Side-chain changes in a minibinder against EthD

A phenylalanine on a helix rich in alanine was the landmark of this site, a large aromatic ring among very small neighbours. It belonged to the target, the ethyl tert-butyl ether degradation protein EthD from Sphingomonadaceae.

The target sequence was: MLCITAIYPNEPGSRFDAGYYQMSHARTAQALLAPHGLKAIRTTIGAAALDGSPPPFWAVSEMHFTSRAAFDAGIAAEGATLFADIPNYTNVTPILQVSKLAAAHGTVLNDHAVEV

The starting design, a helical minibinder of 94 residues, was: NRYVREGMRLLRRVSHFYRRFVRALEEGDKRDVLKYLLAFQRAFAAFKRYLERNSHHFPDLTRRLFNSFADIFERLEDEDERRAIEELSRDRRR

Predicted starting complex, target first:
Amino acid sequence: MLCITAIYPNEPGSRFDAGYYQMSHARTAQALLAPHGLKAIRTTIGAAALDGSPPPFWAVSEMHFTSRAAFDAGIAAEGATLFADIPNYTNVTPILQVSKLAAAHGTVLNDHAVEV
Amino acid sequence: NRYVREGMRLLRRVSHFYRRFVRALEEGDKRDVLKYLLAFQRAFAAFKRYLERNSHHFPDLTRRLFNSFADIFERLEDEDERRAIEELSRDRRR
């Protein structure tokens, strides 16, 4: 399994439309990339820094692919459509990295994020 | 921005020929495998040249994303050649 992590920093002048991301962009990404080995998208939306100030990141998204080859092929085939949609929810350049999913400890959360 | 729209057009052409190449591999169509590999390579070369000449016209977000696509296509070129060679060499009796 390969994880692609996308981090959307909260920089001055930045915006992130979490509603559009969740209801449109992420749904489109799942639909287009599932045939290319995308197994899951999990996103956390920044609520606040621990001191109550604005969140340092608007969002952190994880995309879980079966392999790097599947990711590359999926982006080659469908990435242009997804790229064209980014301005509809953010003006932030996401920071992307390849991540490994580590073993879970404790209870695994499924569909519901911690309520704020 | 006219430069972003042209970049997107070129990117979509690369993606189009990549999809046709993959389909040709799945169908075992040796002629189309070669046809769409070459079309993909030409489209990617045009996209790279366009980025090299015009990246100063792009907003930062667009420039970084176009460069990320170029990096992905670069990695795919070697693998695509291997897959094409394997298909073109395949014994038809299988």

Every structure here was generated by a model, and every effect on binding was predicted from those structures rather than measured.

That phenylalanine was the target's F83, and at the start the binder surrounded it with M8 from helix 1 and T62, L65, F66 and F69 from helix 3. Binder helix 1 lay along the target's alanines, including A76, A77 and A80, while helix 3 stretched from target T93 at one end of the site to target R68 and D72 at the other. Each step made one or more changes to the best binder so far, called the parent, and was compared with it.

1. S15W+L61Q+F73M was predicted to bind far worse than the starting design. In the parent, binder S15 made a hydrogen bond to the backbone of target A76, binder F73 rested on that same alanine, and binder L61 lay against target T93. The variant could not be placed reliably on the target. Tryptophan may have been too large for the serine's position, though the other changes could have shared the blame.

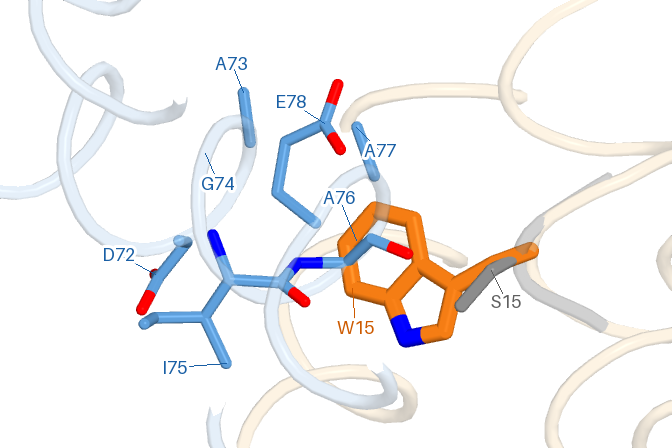
S15W laid onto the parent's pose near target A76 and A77, with the old side chain in gray, the new one in orange and target residues in blue. Here and below, any dashes link polar atoms that lie close in one sampled model; the discussion ignores those that don't recur across predictions.

2. L76Y+E79H was computed to be strongly unfavorable. Binder L76 had leaned on target D72, whereas binder E79 had no lasting contact with the target. The variant's position was too uncertain to give new contacts. A rigid ring may have fitted poorly in place of the leucine, but neither change was tested alone.

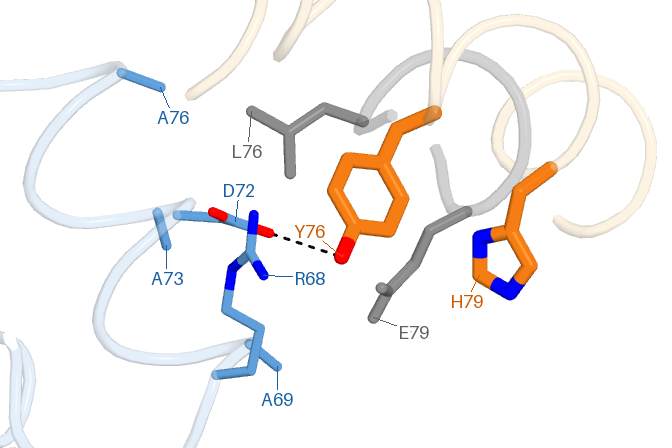
L76Y+E79H, shown with target R68, D72, A73 and A76.

3. With L11A+I72Y, predicted binding was much worse. The parent's L11 had covered target A80, and its I72 had sat against target D72 and I75. No dependable arrangement emerged for the variant. An alanine facing another alanine could have left a gap, while the tyrosine could have crowded the target's helix.

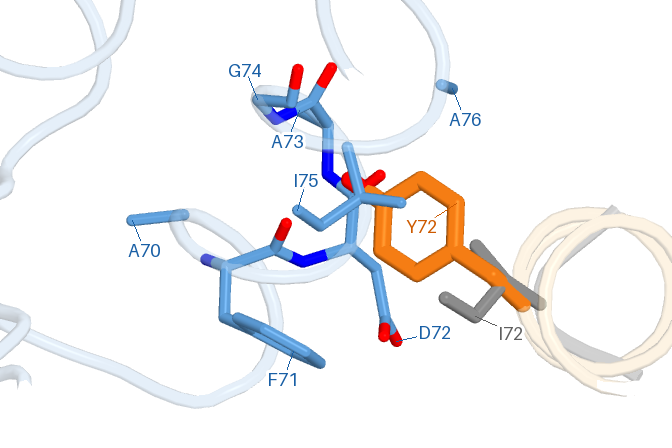
I72Y laid onto the parent's pose, beside target F71, D72, I75 and A76.

4. I72Y alone was predicted to bind worse. The isoleucine's fit against target D72 and I75 gave way to a complex that could not be modelled with confidence, so the tyrosine was harmful by itself. The loss was smaller than in step 3, which suggested that shortening binder L11 had carried a cost of its own.

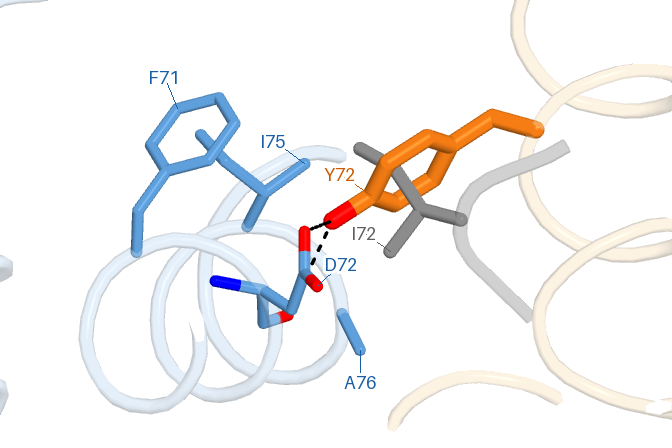
I72Y with target F71, D72, I75 and A76 around it.

5. The pair R19H+L65K was computed to be highly unfavorable. Binder R19 had lain over target A77 and hydrogen-bonded to its backbone, and binder L65 had nestled against target F83 and I86. The variant had no trustworthy placement. Histidine may have been too short to keep the bond, and lysine would have brought a charge to a nonpolar patch, but the two effects could not be separated.

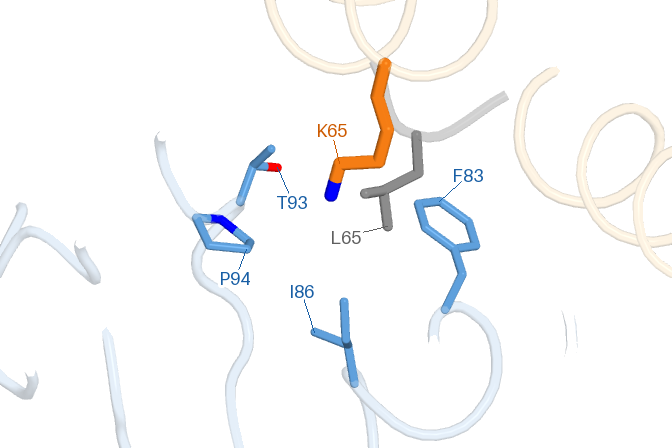
L65K, shown with target F83, I86, T93 and P94.

6. F69Y made the predicted binding worse. In the parent, binder F69 lay across target I75, G79, A80 and F83, where the glycine's lack of a side chain allowed a close approach. Tyrosine added only a hydroxyl, yet the model no longer settled on a clear complex. The likely reading was that this spot had little room, or no polar partner, for a hydroxyl at the tip of a rigid ring.

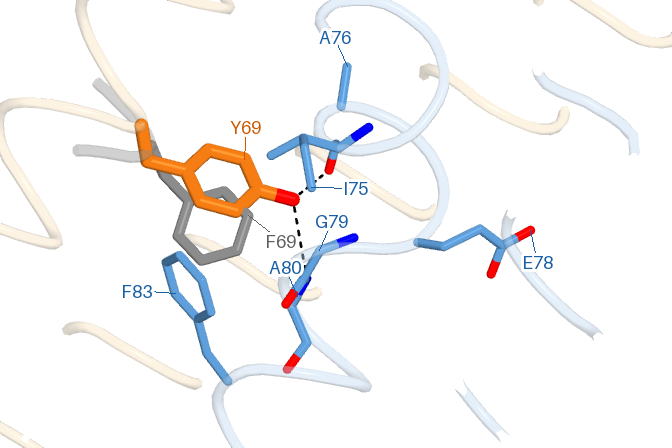
F69Y among target I75, G79, A80 and F83.

7. D60P+R64F was predicted to bind far better, and it became the parent. Binder R64 had touched only target T93, whereas F64 spread over target T93, P94 and L96, a largely nonpolar surface where a loop ran into a strand. Binder D60 had made no stable contact, and P60 merely grazed target T93. Binder L61 also moved from target T93 to I86, while binder M8 lost target F83 and binder S15 stopped packing against target A77. The new ring looked like the main source of the gain, although the proline might have helped by shaping helix 3 near its start.

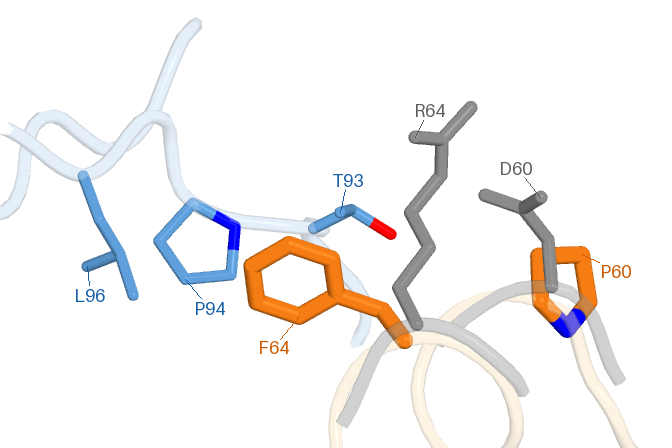
D60P+R64F beside target T93, P94 and L96.

8. Against this new parent, F64S+L65Y+F73I was computed to be unfavorable. Binder S64 kept none of the ring's contacts with target T93, P94 and L96. Binder Y65 retained the leucine's partners, target F83 and I86, and also reached target P94, while binder I73 still met target A76. Losing the ring at position 64 seemed the simplest explanation.

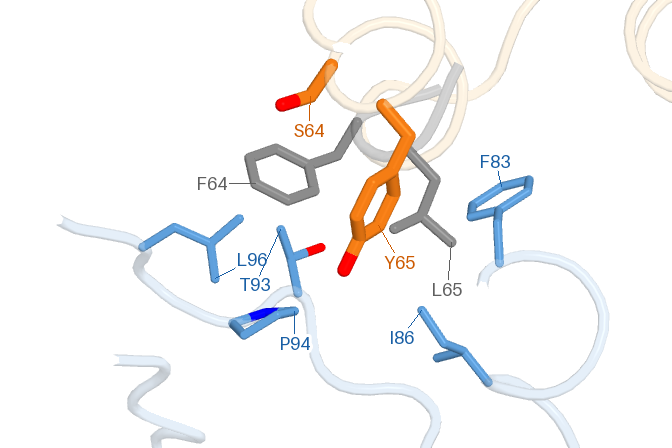
F64S+L65Y, shown with target F83, I86, T93, P94 and L96.

9. R12W+F64Y was predicted to bind worse. Binder R12 had only brushed target A80, T81 and A84, and W12 settled more firmly on A80 and T81. Meanwhile binder Y64 kept target T93 and L96 but lost P94. Whatever the tryptophan added was apparently outweighed by a poorer fit of the tyrosine.

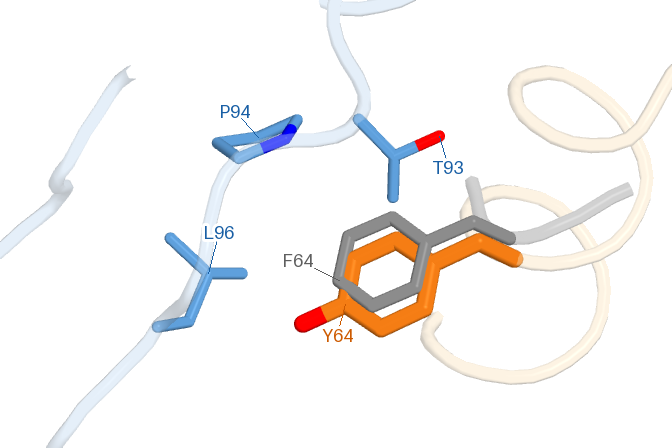
F64Y next to target T93, P94 and L96.

10. For Y18M+L65K+R75K, the computed effect was strongly unfavorable. Binder Y18 had covered target A73, A76 and A77, binder L65 had met target F83 and I86, and binder R75 had formed a salt bridge with target D72. The variant's binding position was unresolved. L65K had now appeared in two large losses, consistent with a need for a nonpolar side chain there, though both times it came with other changes.

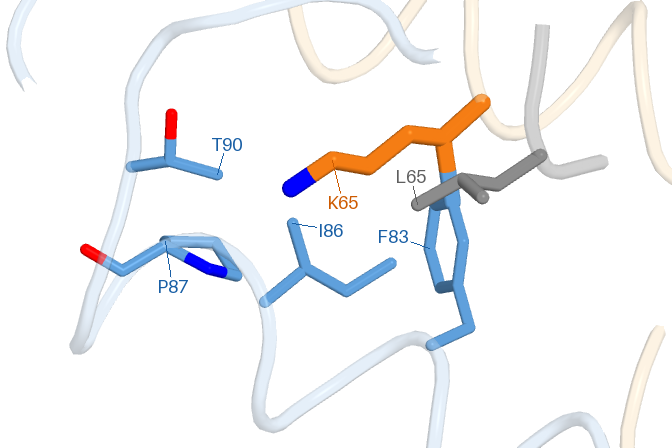
L65K, shown with target F83, I86, P87 and T90.

11. F64S by itself was predicted to bind worse. As in step 8, the serine made no lasting contact where the phenylalanine had covered target T93, P94 and L96. The effect spread to its neighbours: binder L61 left target I86 and N91 for T93, and binder L65 lost target I86. This isolated the value of F64 and suggested that the ring also held the nearby leucines in position.

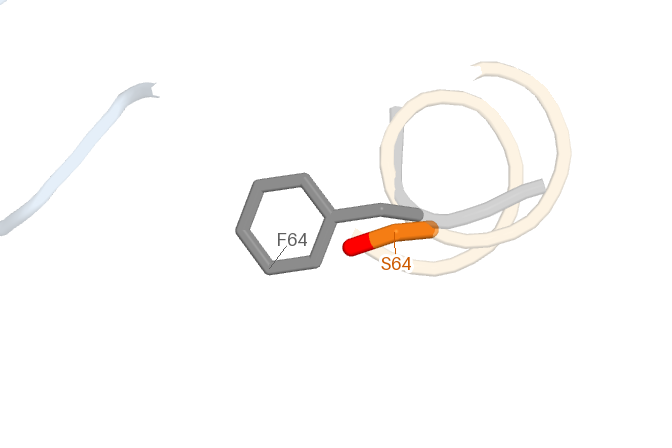
F64S with the parent laid onto the new pose, and no target residue near enough to be drawn.

12. L11E+L61K+I72L was computed to be very unfavorable. In the parent, L11 touched target A80, L61 touched target I86 and N91, and I72 touched target F71, D72 and I75. No reliable complex was obtained for the variant. Charged groups are costly to strip of water, so putting them in place of two packing leucines was a plausible cause, and the altered branching at binder position 72 may have contributed.

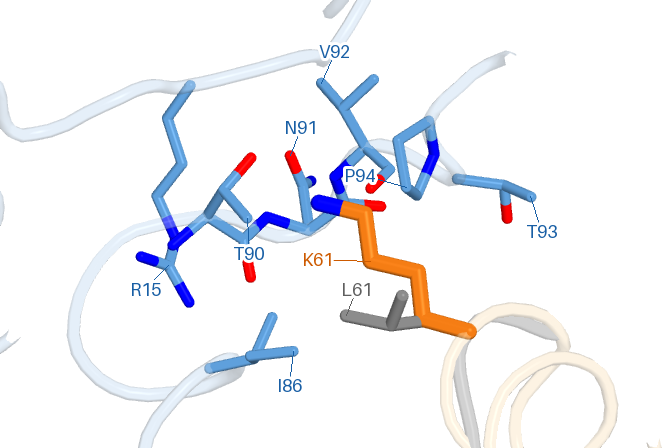
L61K laid onto the parent's pose, near target I86, T90, N91 and T93.

13. The single change I72F was predicted to bind far worse. Binder F72 kept target D72 and I75 but exchanged target F71 for A76. Elsewhere, binder Y18 lost target A73 and A77, and binder R75 no longer lay against target R68. Together with step 4, this suggested that an aromatic ring was too bulky here and disturbed the packing around it.

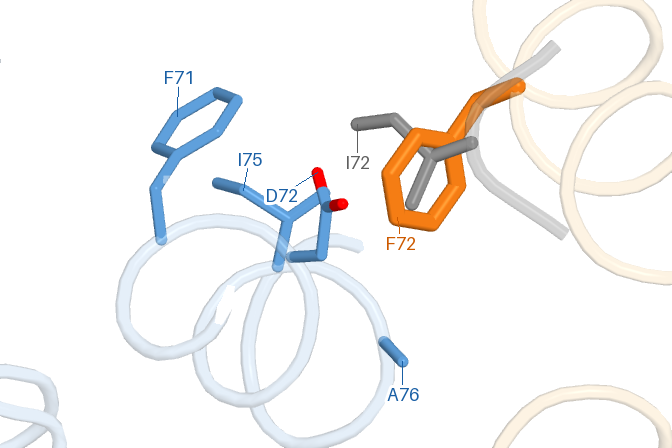
I72F among target F71, D72, I75 and A76.

14. S15A+K48L+E86R came out as unfavorable in the computation. Binder S15 had hydrogen-bonded to the backbone of target A76, whereas A15, lacking the hydroxyl, only skimmed target A76 and A77. Binder Y18 also lost target A73. Binder positions 48 and 86 had no stable target contact before or after, so the missing hydrogen bond was the likeliest cause, although indirect effects remained possible.

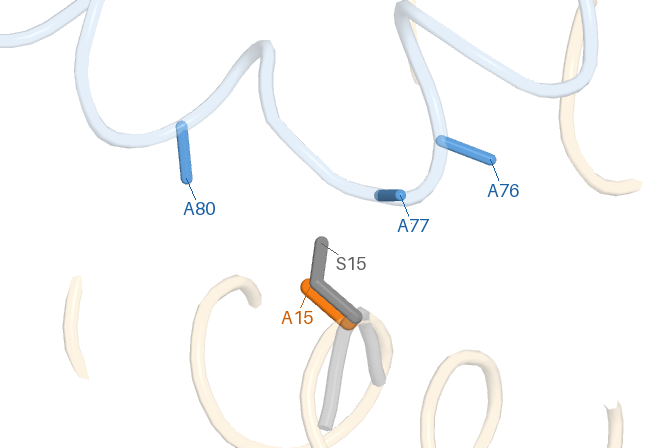
S15A beside target A76, A77 and A80.

15. F64Y alone was predicted to bind much worse. Binder Y64 kept the parent's contacts with target T93, P94 and L96 and even added a hydrogen bond to the backbone of P94, so the contacts did not explain the result. The same change had cost less alongside R12W in step 9, hinting that the tryptophan had offset part of the loss.

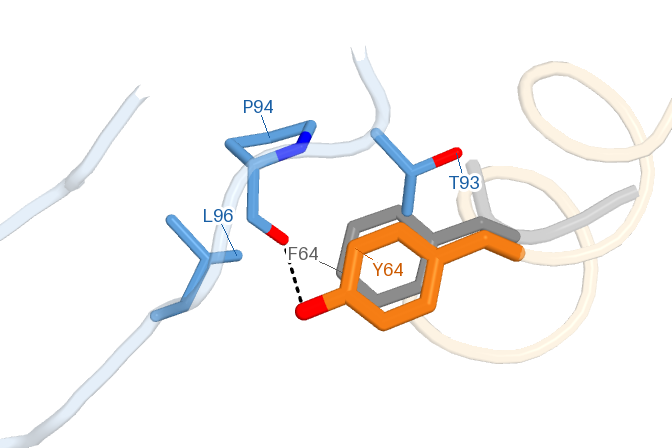
F64Y, shown with target T93, P94 and L96.

16. L11R+L61E+F64W was computed to be strongly unfavorable. The replaced side chains had covered target A80, the target's I86 and N91, and its T93, P94 and L96, respectively. The model gave no convincing placement for the variant. As in step 12, charges at binder positions 11 and 61 accompanied a large loss, now with their signs reversed. That pointed to a preference for nonpolar packing, though the larger ring at position 64 might also have done harm.

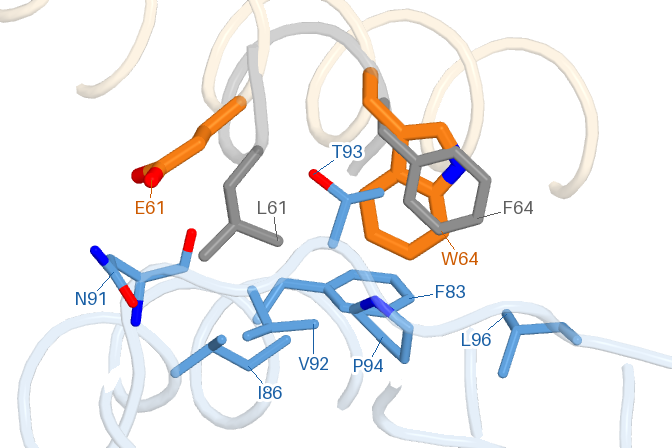
L61E+F64W, shown with target I86, N91, T93, P94 and L96.

17. S68F was predicted to bind better and was carried forward. Binder S68, on helix 3, had made no persistent contact with the target. F68 reached target F71, I75 and L96, while binder I72 gave up its contact with F71. The ring appeared to fill a hydrophobic space between the target's helix and strand that serine was too small to reach. It sat one helical turn from binder F64, and both rings now touched target L96.

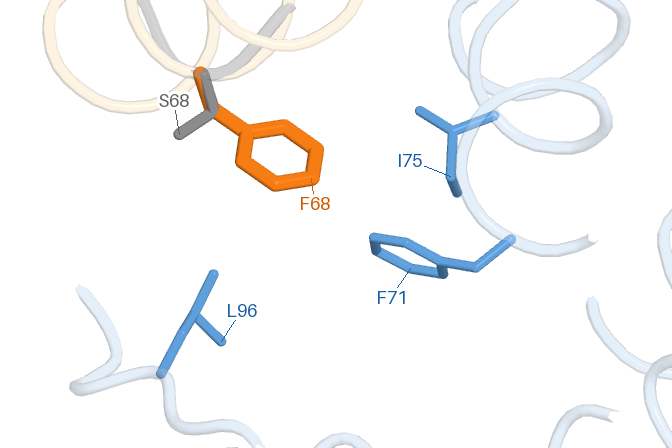
S68F beside target F71, I75 and L96.

18. F40K+F44L+F69Q was computed to be favorable, and all three changes passed into the parent. Binder F69 had lain against target I75, G79 and F83. Q69 still met G79 and F83 and made a hydrogen bond to the backbone of I75. Binder L61 also gained target P87 and T90, and binder I72 gained target A76. A slim, flexible amide may have reached the backbone in a way that the tyrosine of step 6, on an earlier parent, could not. Binder positions 40 and 44, on helix 2, had no stable target contact in either design, but they could have altered the binder's own packing, so the credit could not go to glutamine alone.

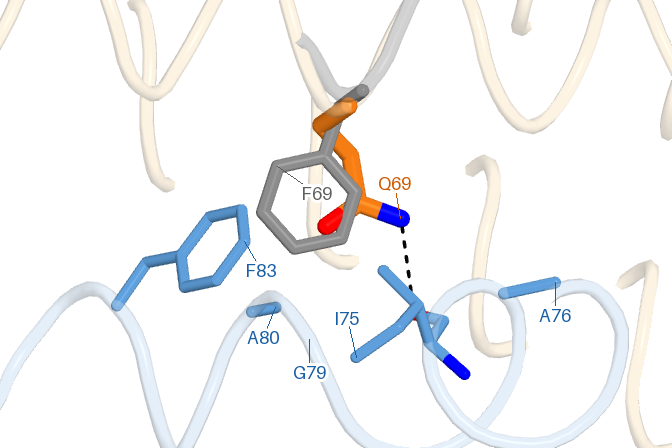
F69Q among target I75, A76, G79, A80 and F83.

19. F73M left the predicted binding about the same, and the parent was kept. Binder M73 rested on target A76 just as the phenylalanine had. Nearby, binder Q69 shifted its packing from target G79 to I75, and binder I72 lost target A76. Either nonpolar side chain seemed able to cover the alanine's methyl group.

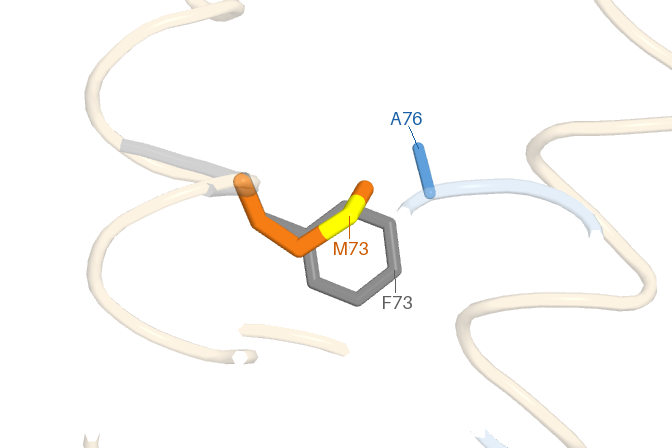
F73M next to target A76.

The best design overall was the one from step 18, which carried F40K+F44L+D60P+R64F+S68F+F69Q. It was predicted to bind far better than the start, and its interface was modelled with confidence.

Its sequence was: NRYVREGMRLLRRVSHFYRRFVRALEEGDKRDVLKYLLAKQRALAAFKRYLERNSHHFPPLTRFLFNFQADIFERLEDEDERRAIEELSRDRRR

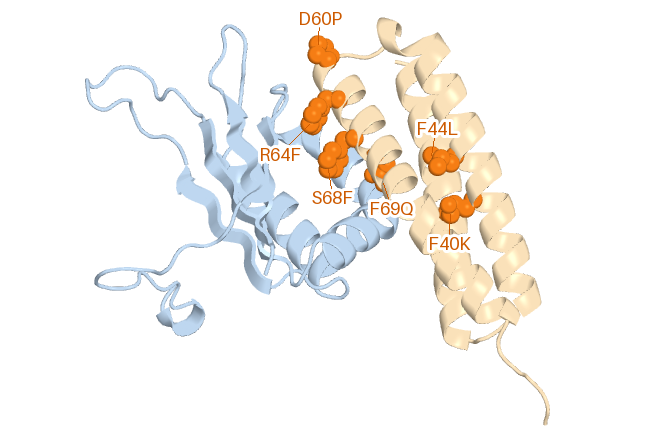
The whole final complex, with the target in pale blue, the binder in pale orange and the side chains that differ from the start as orange spheres.

What the predictions favored against this target was, above all, a nonpolar face along binder helix 3. Phenylalanine at binder position 64 covered target T93, P94 and L96, and phenylalanine at 68 met target F71, F83 and L96 in the final design. Single changes supported both. Leucines at binder positions 61 and 65 flanked target I86, and isoleucine suited position 72 against the target's helix. Binder position 73 accepted phenylalanine or methionine.

Along the target's alanine-rich helix, where small side chains left the backbone accessible, the favored design offered hydrogen bonds from S15, R19 and Q69, with packing from M8, L11 and Y18. Its R75 paired with target D72, despite the like charge of target R68 nearby, and its L76 leaned on the same aspartate. These preferences were less certain, since they rested on contacts and combined changes.

The predictions argued against aromatic rings at binder position 72, tyrosine at 64 or 69, and serine at 64. More tentatively, they disfavored charges at binder positions 11, 61 and 65 and the replacement of S15. Added bulk was favored where open nonpolar surface lay within reach, and an extra hydrogen bond did not by itself ensure better predicted binding.